A surface that mixes charged and greasy groups poses a chemical problem: a binder must cover the nonpolar side chains without stranding the polar ones away from water. The target here, an HD domain-containing protein from the PVC group of bacteria, offers such a site, mostly on helices, with carboxylates and histidines close to aromatic and aliphatic residues. All structures and binding outcomes below are computed predictions, not laboratory measurements.

Target sequence: MSIRNSISDSMKAYFGTDLRRINHALKVLEYSEEILKKEKADRDIVIAAAILHDIGIPNAEKKYNSASGKYQEIEGPPVARRIMDQLEIQSKVSDHVCRIIANHHSGKNIDTPEFRIIWDADLLVNIPEEMDLSDKNSIKAFVDNVFRTKTGKNIARNSFN

Starting binder, a 63-residue minibinder: MSSRLVDKAKAYNGEDLEEFKKEFKAKKKEYRKKNGGKGPSDLTLFFMFFAEFINEQKAKKKQ

The binder's first helix meets target H105, W119, D122, L123 and N126, its third meets S138, N145 and V146, and both reach E130 and F142. Each step mutates the best design so far, called the parent sequence. Mutations always refer to the binder.

It seems that L5->A, K8->R and G37->P, placed together in the parent sequence, are very unfavorable to predicted binding. In the first helix, L5 rests against target L123, I127, M131 and F142, while K8 lies along W119 and L123 and forms a salt bridge with D122. G37 sits in a loop without steady target contact. The variant has no reliable pose, so the damage cannot be traced to any one mutation.

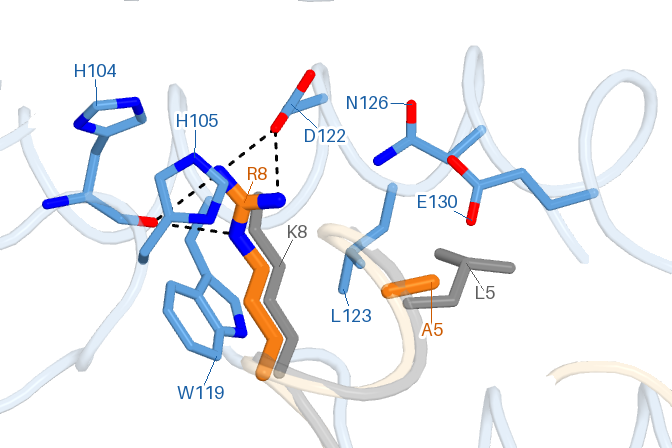
K8->R and L5->A near target W119, D122, L123 and E130, with old side chains in gray, new ones in orange and target residues in blue. Only one of the repeated predictions is pictured each time, with dashes for its possible hydrogen bonds; only those that persist from model to model count as bonds in the text.

For R4->K, Y12->F and M48->A, the predicted binding outlook is negative. K4 keeps the arginine's salt bridges to target D54 and D122 but loses its backbone hydrogen bond to E130. F12, lacking the tyrosine hydroxyl, only grazes target N145, and A48 gives up a faint contact with D135. These small losses may add up.

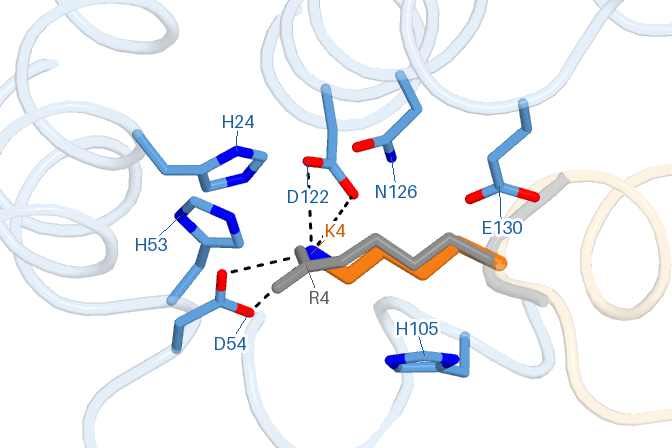
R4->K beside target H24, D54, D122 and E130.

Next come L5->A, M48->K and I54->T, and the computed verdict is a gain. A5 sheds most of the leucine's packing but retains target F142 and the backbone hydrogen bond to E130. In the third helix, two marginal nonpolar contacts become polar pairings: K48 forms a salt bridge with target D135, and T54 hydrogen bonds to N145. These plausibly outweigh the hydrogen bonds lost from binder K8 to W119 and from binder K58 to N145. All three mutations enter the parent sequence, and L5->A alone looks unlikely to explain the first step.

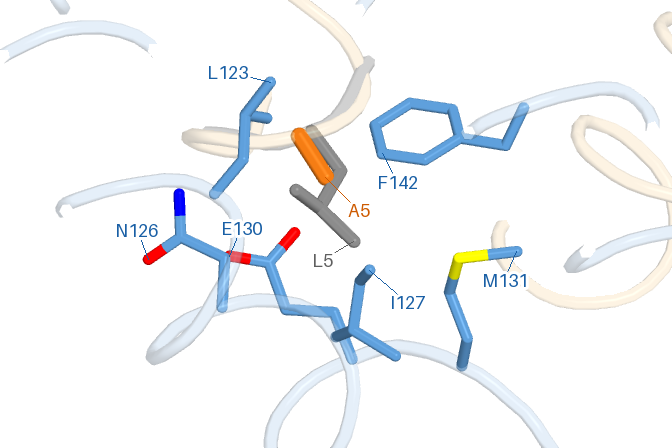
L5->A among target L123, I127, E130, M131 and F142.

In silico, the affinity of the R4->H, F50->E variant falls far below that of the parent sequence. R4 had paired with target D54 and D122, and F50 had rested on N145 and V146. No dependable pose remains, but a carboxylate beside a valine is a plausible liability, since it sheds water without gaining a partner.

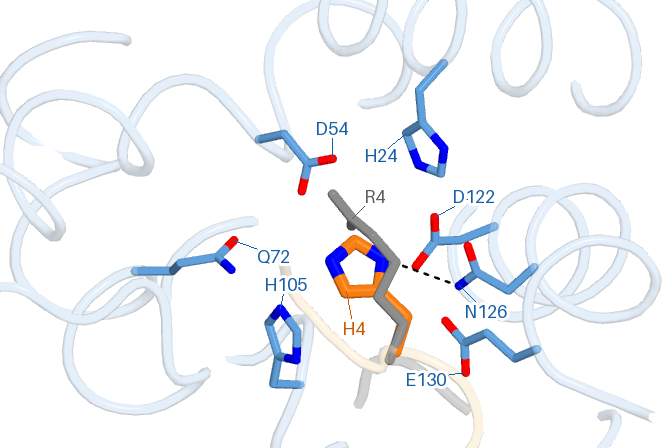
R4->H beside target H24, D54, H105 and D122.

The pair S3->Y and K8->F appears strongly unfavorable to predicted binding, and the model cannot place the binder with confidence. S3, in the loop before the first helix, had hydrogen bonded to target E130, and tyrosine is much bulkier. Phenylalanine could in principle cover target W119 and L123, but it cannot replace the lysine's charge at D122.

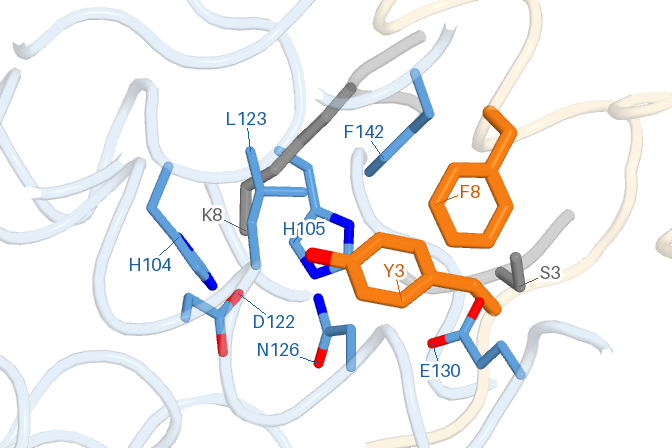
K8->F and S3->Y laid onto the parent's pose, near target D122, L123 and E130.

With D7->W and K8->I, the computed outlook is sharply negative, and the pose is uncertain. These first-helix neighbors had supplied a hydrogen bond to target H105 and the salt bridge to D122. Making both hydrophobic may leave those polar target groups without partners.

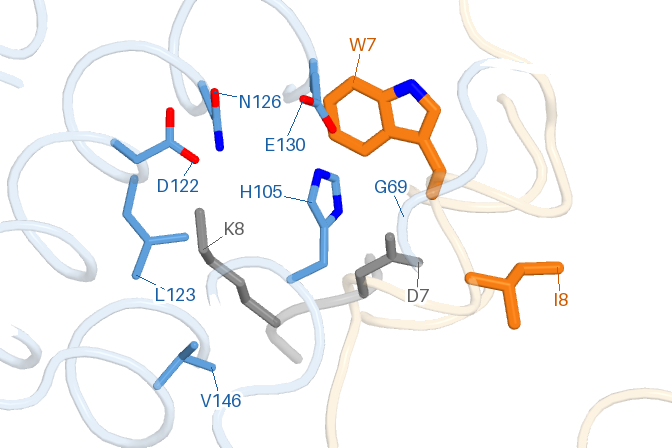
K8->I and D7->W laid onto the parent's pose, near target H105, D122 and L123.

For S3->Y with K8->L, the predicted verdict is a large loss, without a trustworthy pose. Leucine is flexible and favors helices, yet it rescues nothing that failed with phenylalanine. Both variants lack the charge facing target D122 and the serine facing E130, so either change could be responsible.

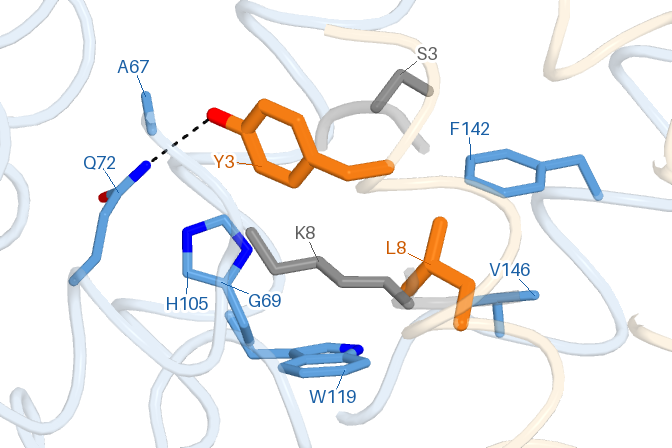
K8->L and S3->Y with target H105, W119, F142 and V146.

The S3->N, D7->W variant drops steeply in modelled affinity and has no settled pose. K8 is intact here, so the serine's hydrogen bond to target E130, the aspartate's to H105, or both may matter in their own right. The large indole may also simply be hard to accommodate.

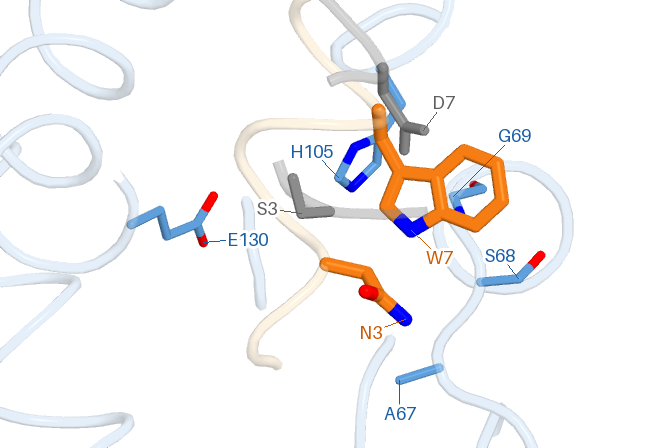
D7->W and S3->N with target G69, H105 and E130.

It seems that R4->N, F50->S and T54->L together are highly unfavorable to predicted binding. They remove the charge facing target D54 and D122, the ring on V146 and the hydroxyl bonded to N145. With both helices altered and no credible pose, the effects cannot be separated.

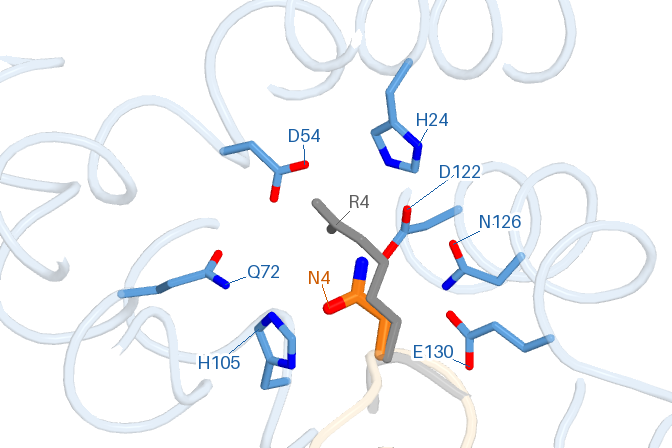
R4->N beside target H24, D54, D122 and N126.

For A5->I, K8->F and T54->Y, the modelled outlook is strongly negative, and no clear binding mode emerges. The mutations add bulk where the binder meets target F142, L123 and N145, and remove the salt bridge to D122. Crowding and lost charge pairing are both possible causes.

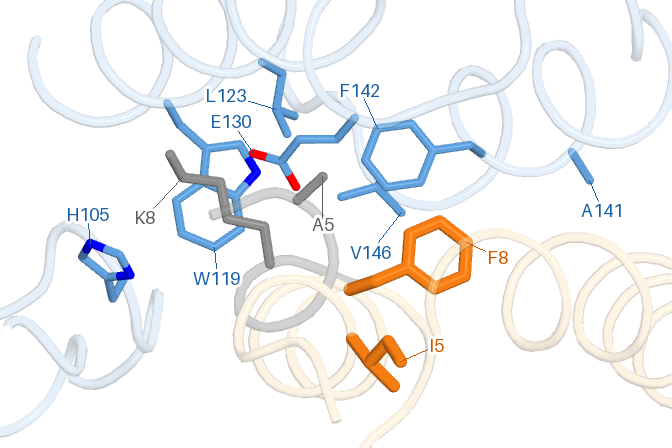
K8->F and A5->I laid onto the parent's pose, near target W119, L123, E130 and F142.

Combining K8->V with K58->Q draws a computed verdict of heavy loss, with the binder's placement unresolved. K58, in the third helix, only brushes target D144 and N145 in the parent sequence. Suspicion therefore falls more on V8, which is short, uncharged and unable to pair with target D122.

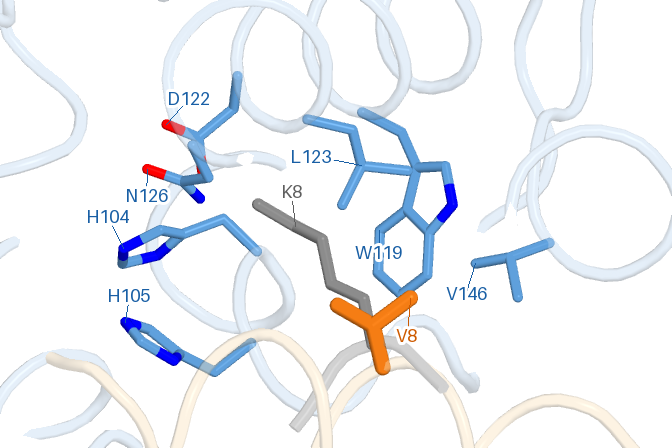
K8->V near target W119, D122, L123 and V146.

In silico, the R4->A, K58->M variant's affinity is on par with the parent sequence, which is retained. A4 abandons the salt bridges to target D54 and D122 and only skims H105, N126 and E130. M58 makes no steady contact, while binder A5 gains packing against E130. The arginine's salt bridges thus look dispensable, perhaps because they barely repay the cost of stripping water from the charges.

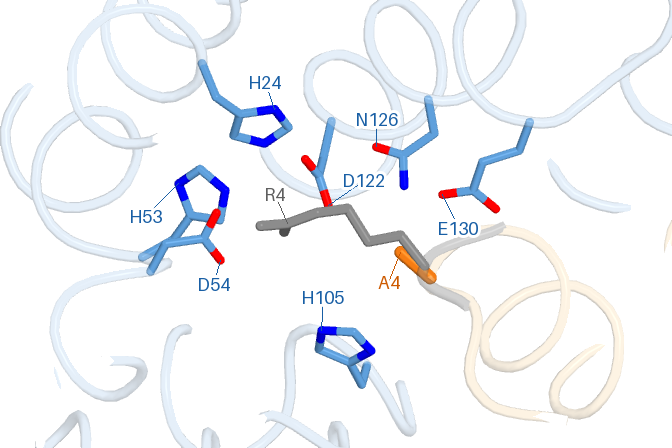
R4->A beside target D54, H105, D122, N126 and E130.

Placing R4->A and N13->L in the parent sequence appears highly favorable to predicted binding. A4 again touches the target only lightly, and position 13, in the first helix, makes no steady contact as either residue. Binder K58 regains its hydrogen bond to target N145, while F50 and T54 stop packing there. The contacts do not explain so large a gain. Alanine and leucine both favor helices and may steady the binder, but this variant also differs from the previous one in keeping K58, so L13 cannot take sole credit. Both mutations are carried forward.

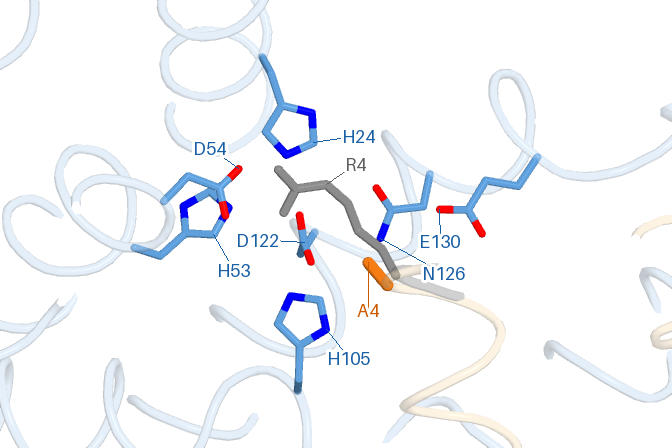
R4->A with target H24, D54, H105, D122 and N126.

For S2->T, K8->F and T54->F, the predicted outlook is very poor, and the pose is unreliable. S2 only brushes target S68 and G69. The two phenylalanines are likelier causes, since they remove the salt bridge to target D122 and the hydrogen bonds to N145 and the W119 backbone.

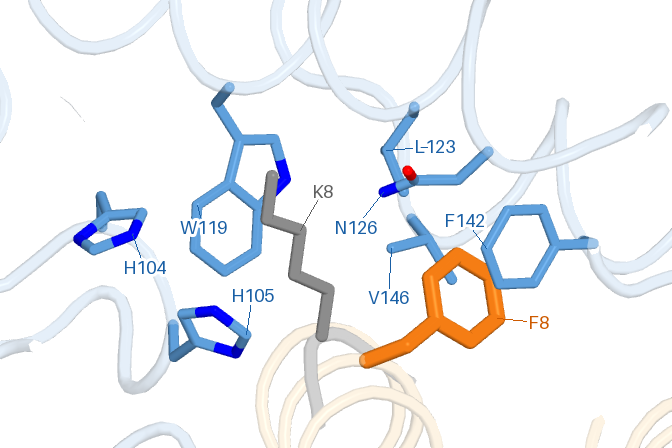
K8->F laid onto the parent's pose, near target W119, L123 and F142.

For D7->N with K8->V, the computed verdict is a loss. Here the pose survives. V8 packs against target W119, L123, F142 and V146, but forfeits the D122 salt bridge and the hydrogen bond to the W119 backbone. N7 lets go of target H105, and binder A11 and F50 slip off W119 and V146 respectively. Added hydrophobic contact apparently does not make up for these losses.

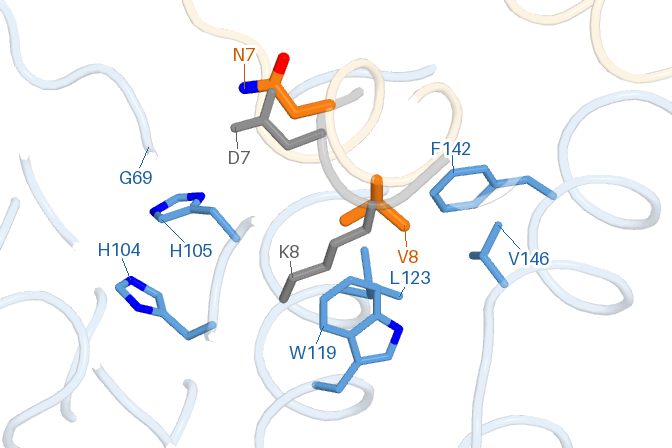
K8->V and D7->N near target H105, W119, L123 and F142.

Modelled affinity for the A4->K, A5->E, D7->Q variant declines relative to the parent sequence. K4 restores salt bridges to target D54 and D122, and E5 adds packing and a hydrogen bond to the I127 backbone. However, E5 brings a negative charge close to target E130, Q7 loses the hydrogen bond to H105, and binder A11 leaves W119. Repulsion and the lost bond may outweigh the new contacts.

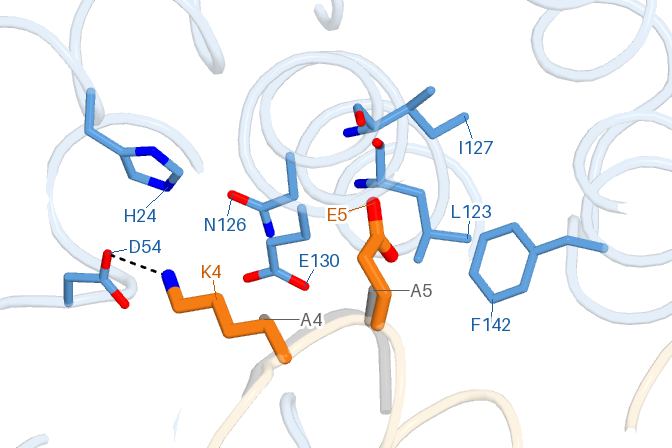
A5->E and A4->K near target D54, L123, I127, E130 and F142.

It seems that A11->D, K48->P and F50->W are together very unfavorable to predicted binding. D11 replaces a methyl group resting on target W119 with a carboxylate that hardly reaches it. P48 loses the salt bridge to target D135 and may distort the third helix, consistent with binder T54 losing its hydrogen bond to N145. W50 keeps target F142 and V146 and adds A141, so it may not be at fault.

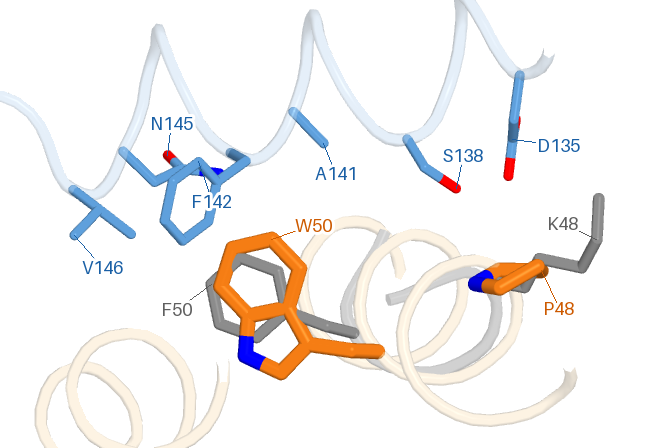
F50->W and K48->P near target D135, A141, F142 and V146.

The best design overall carries R4->A, L5->A, N13->L, M48->K and I54->T. It has a confidently modelled interface and is predicted to bind far better than the starting binder.

Final sequence: MSSAAVDKAKAYLGEDLEEFKKEFKAKKKEYRKKNGGKGPSDLTLFFKFFAEFTNEQKAKKKQ

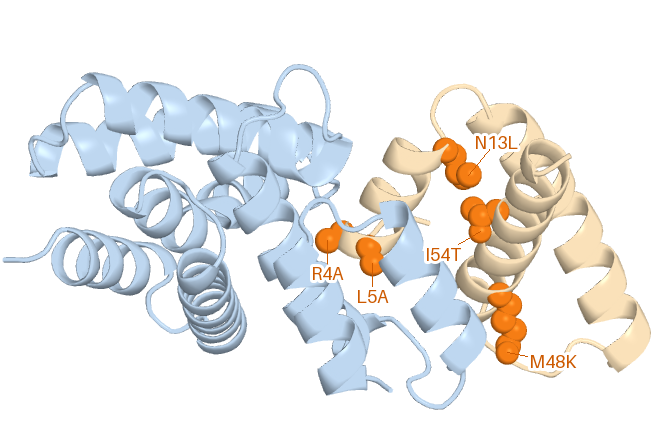
The whole final complex, with the target in pale blue, the binder in pale orange and side chains that differ from the start as orange spheres.

For this target, the predictions favor nonpolar packing edged with well-matched polar groups. Binder K8 suits both demands, laying its carbon chain on target W119 and L123 while its amine pairs with D122. Every variant replacing it fares worse, even with arginine, although it is never mutated alone. Binder F47 and F50 supply rings for target M131, F142 and V146, while small A5 and A9 rest on F142 and A11 on W119. Position 4 can also be small.

Around this packing, the favored design sets binder S3 and L43 against target E130, D7 against H105, and K48 against D135, with Y12, T54 and K58 hydrogen bonding to N145. Leucine at position 13 accompanies the largest predicted gain without steadily touching the target. Because the mutations come in groups, the cautions are inferences, but the predictions argue against bulky hydrophobic replacements at positions 3, 7, 8 and 54, acidic residues at 5, 11 and 50, and proline in the third helix.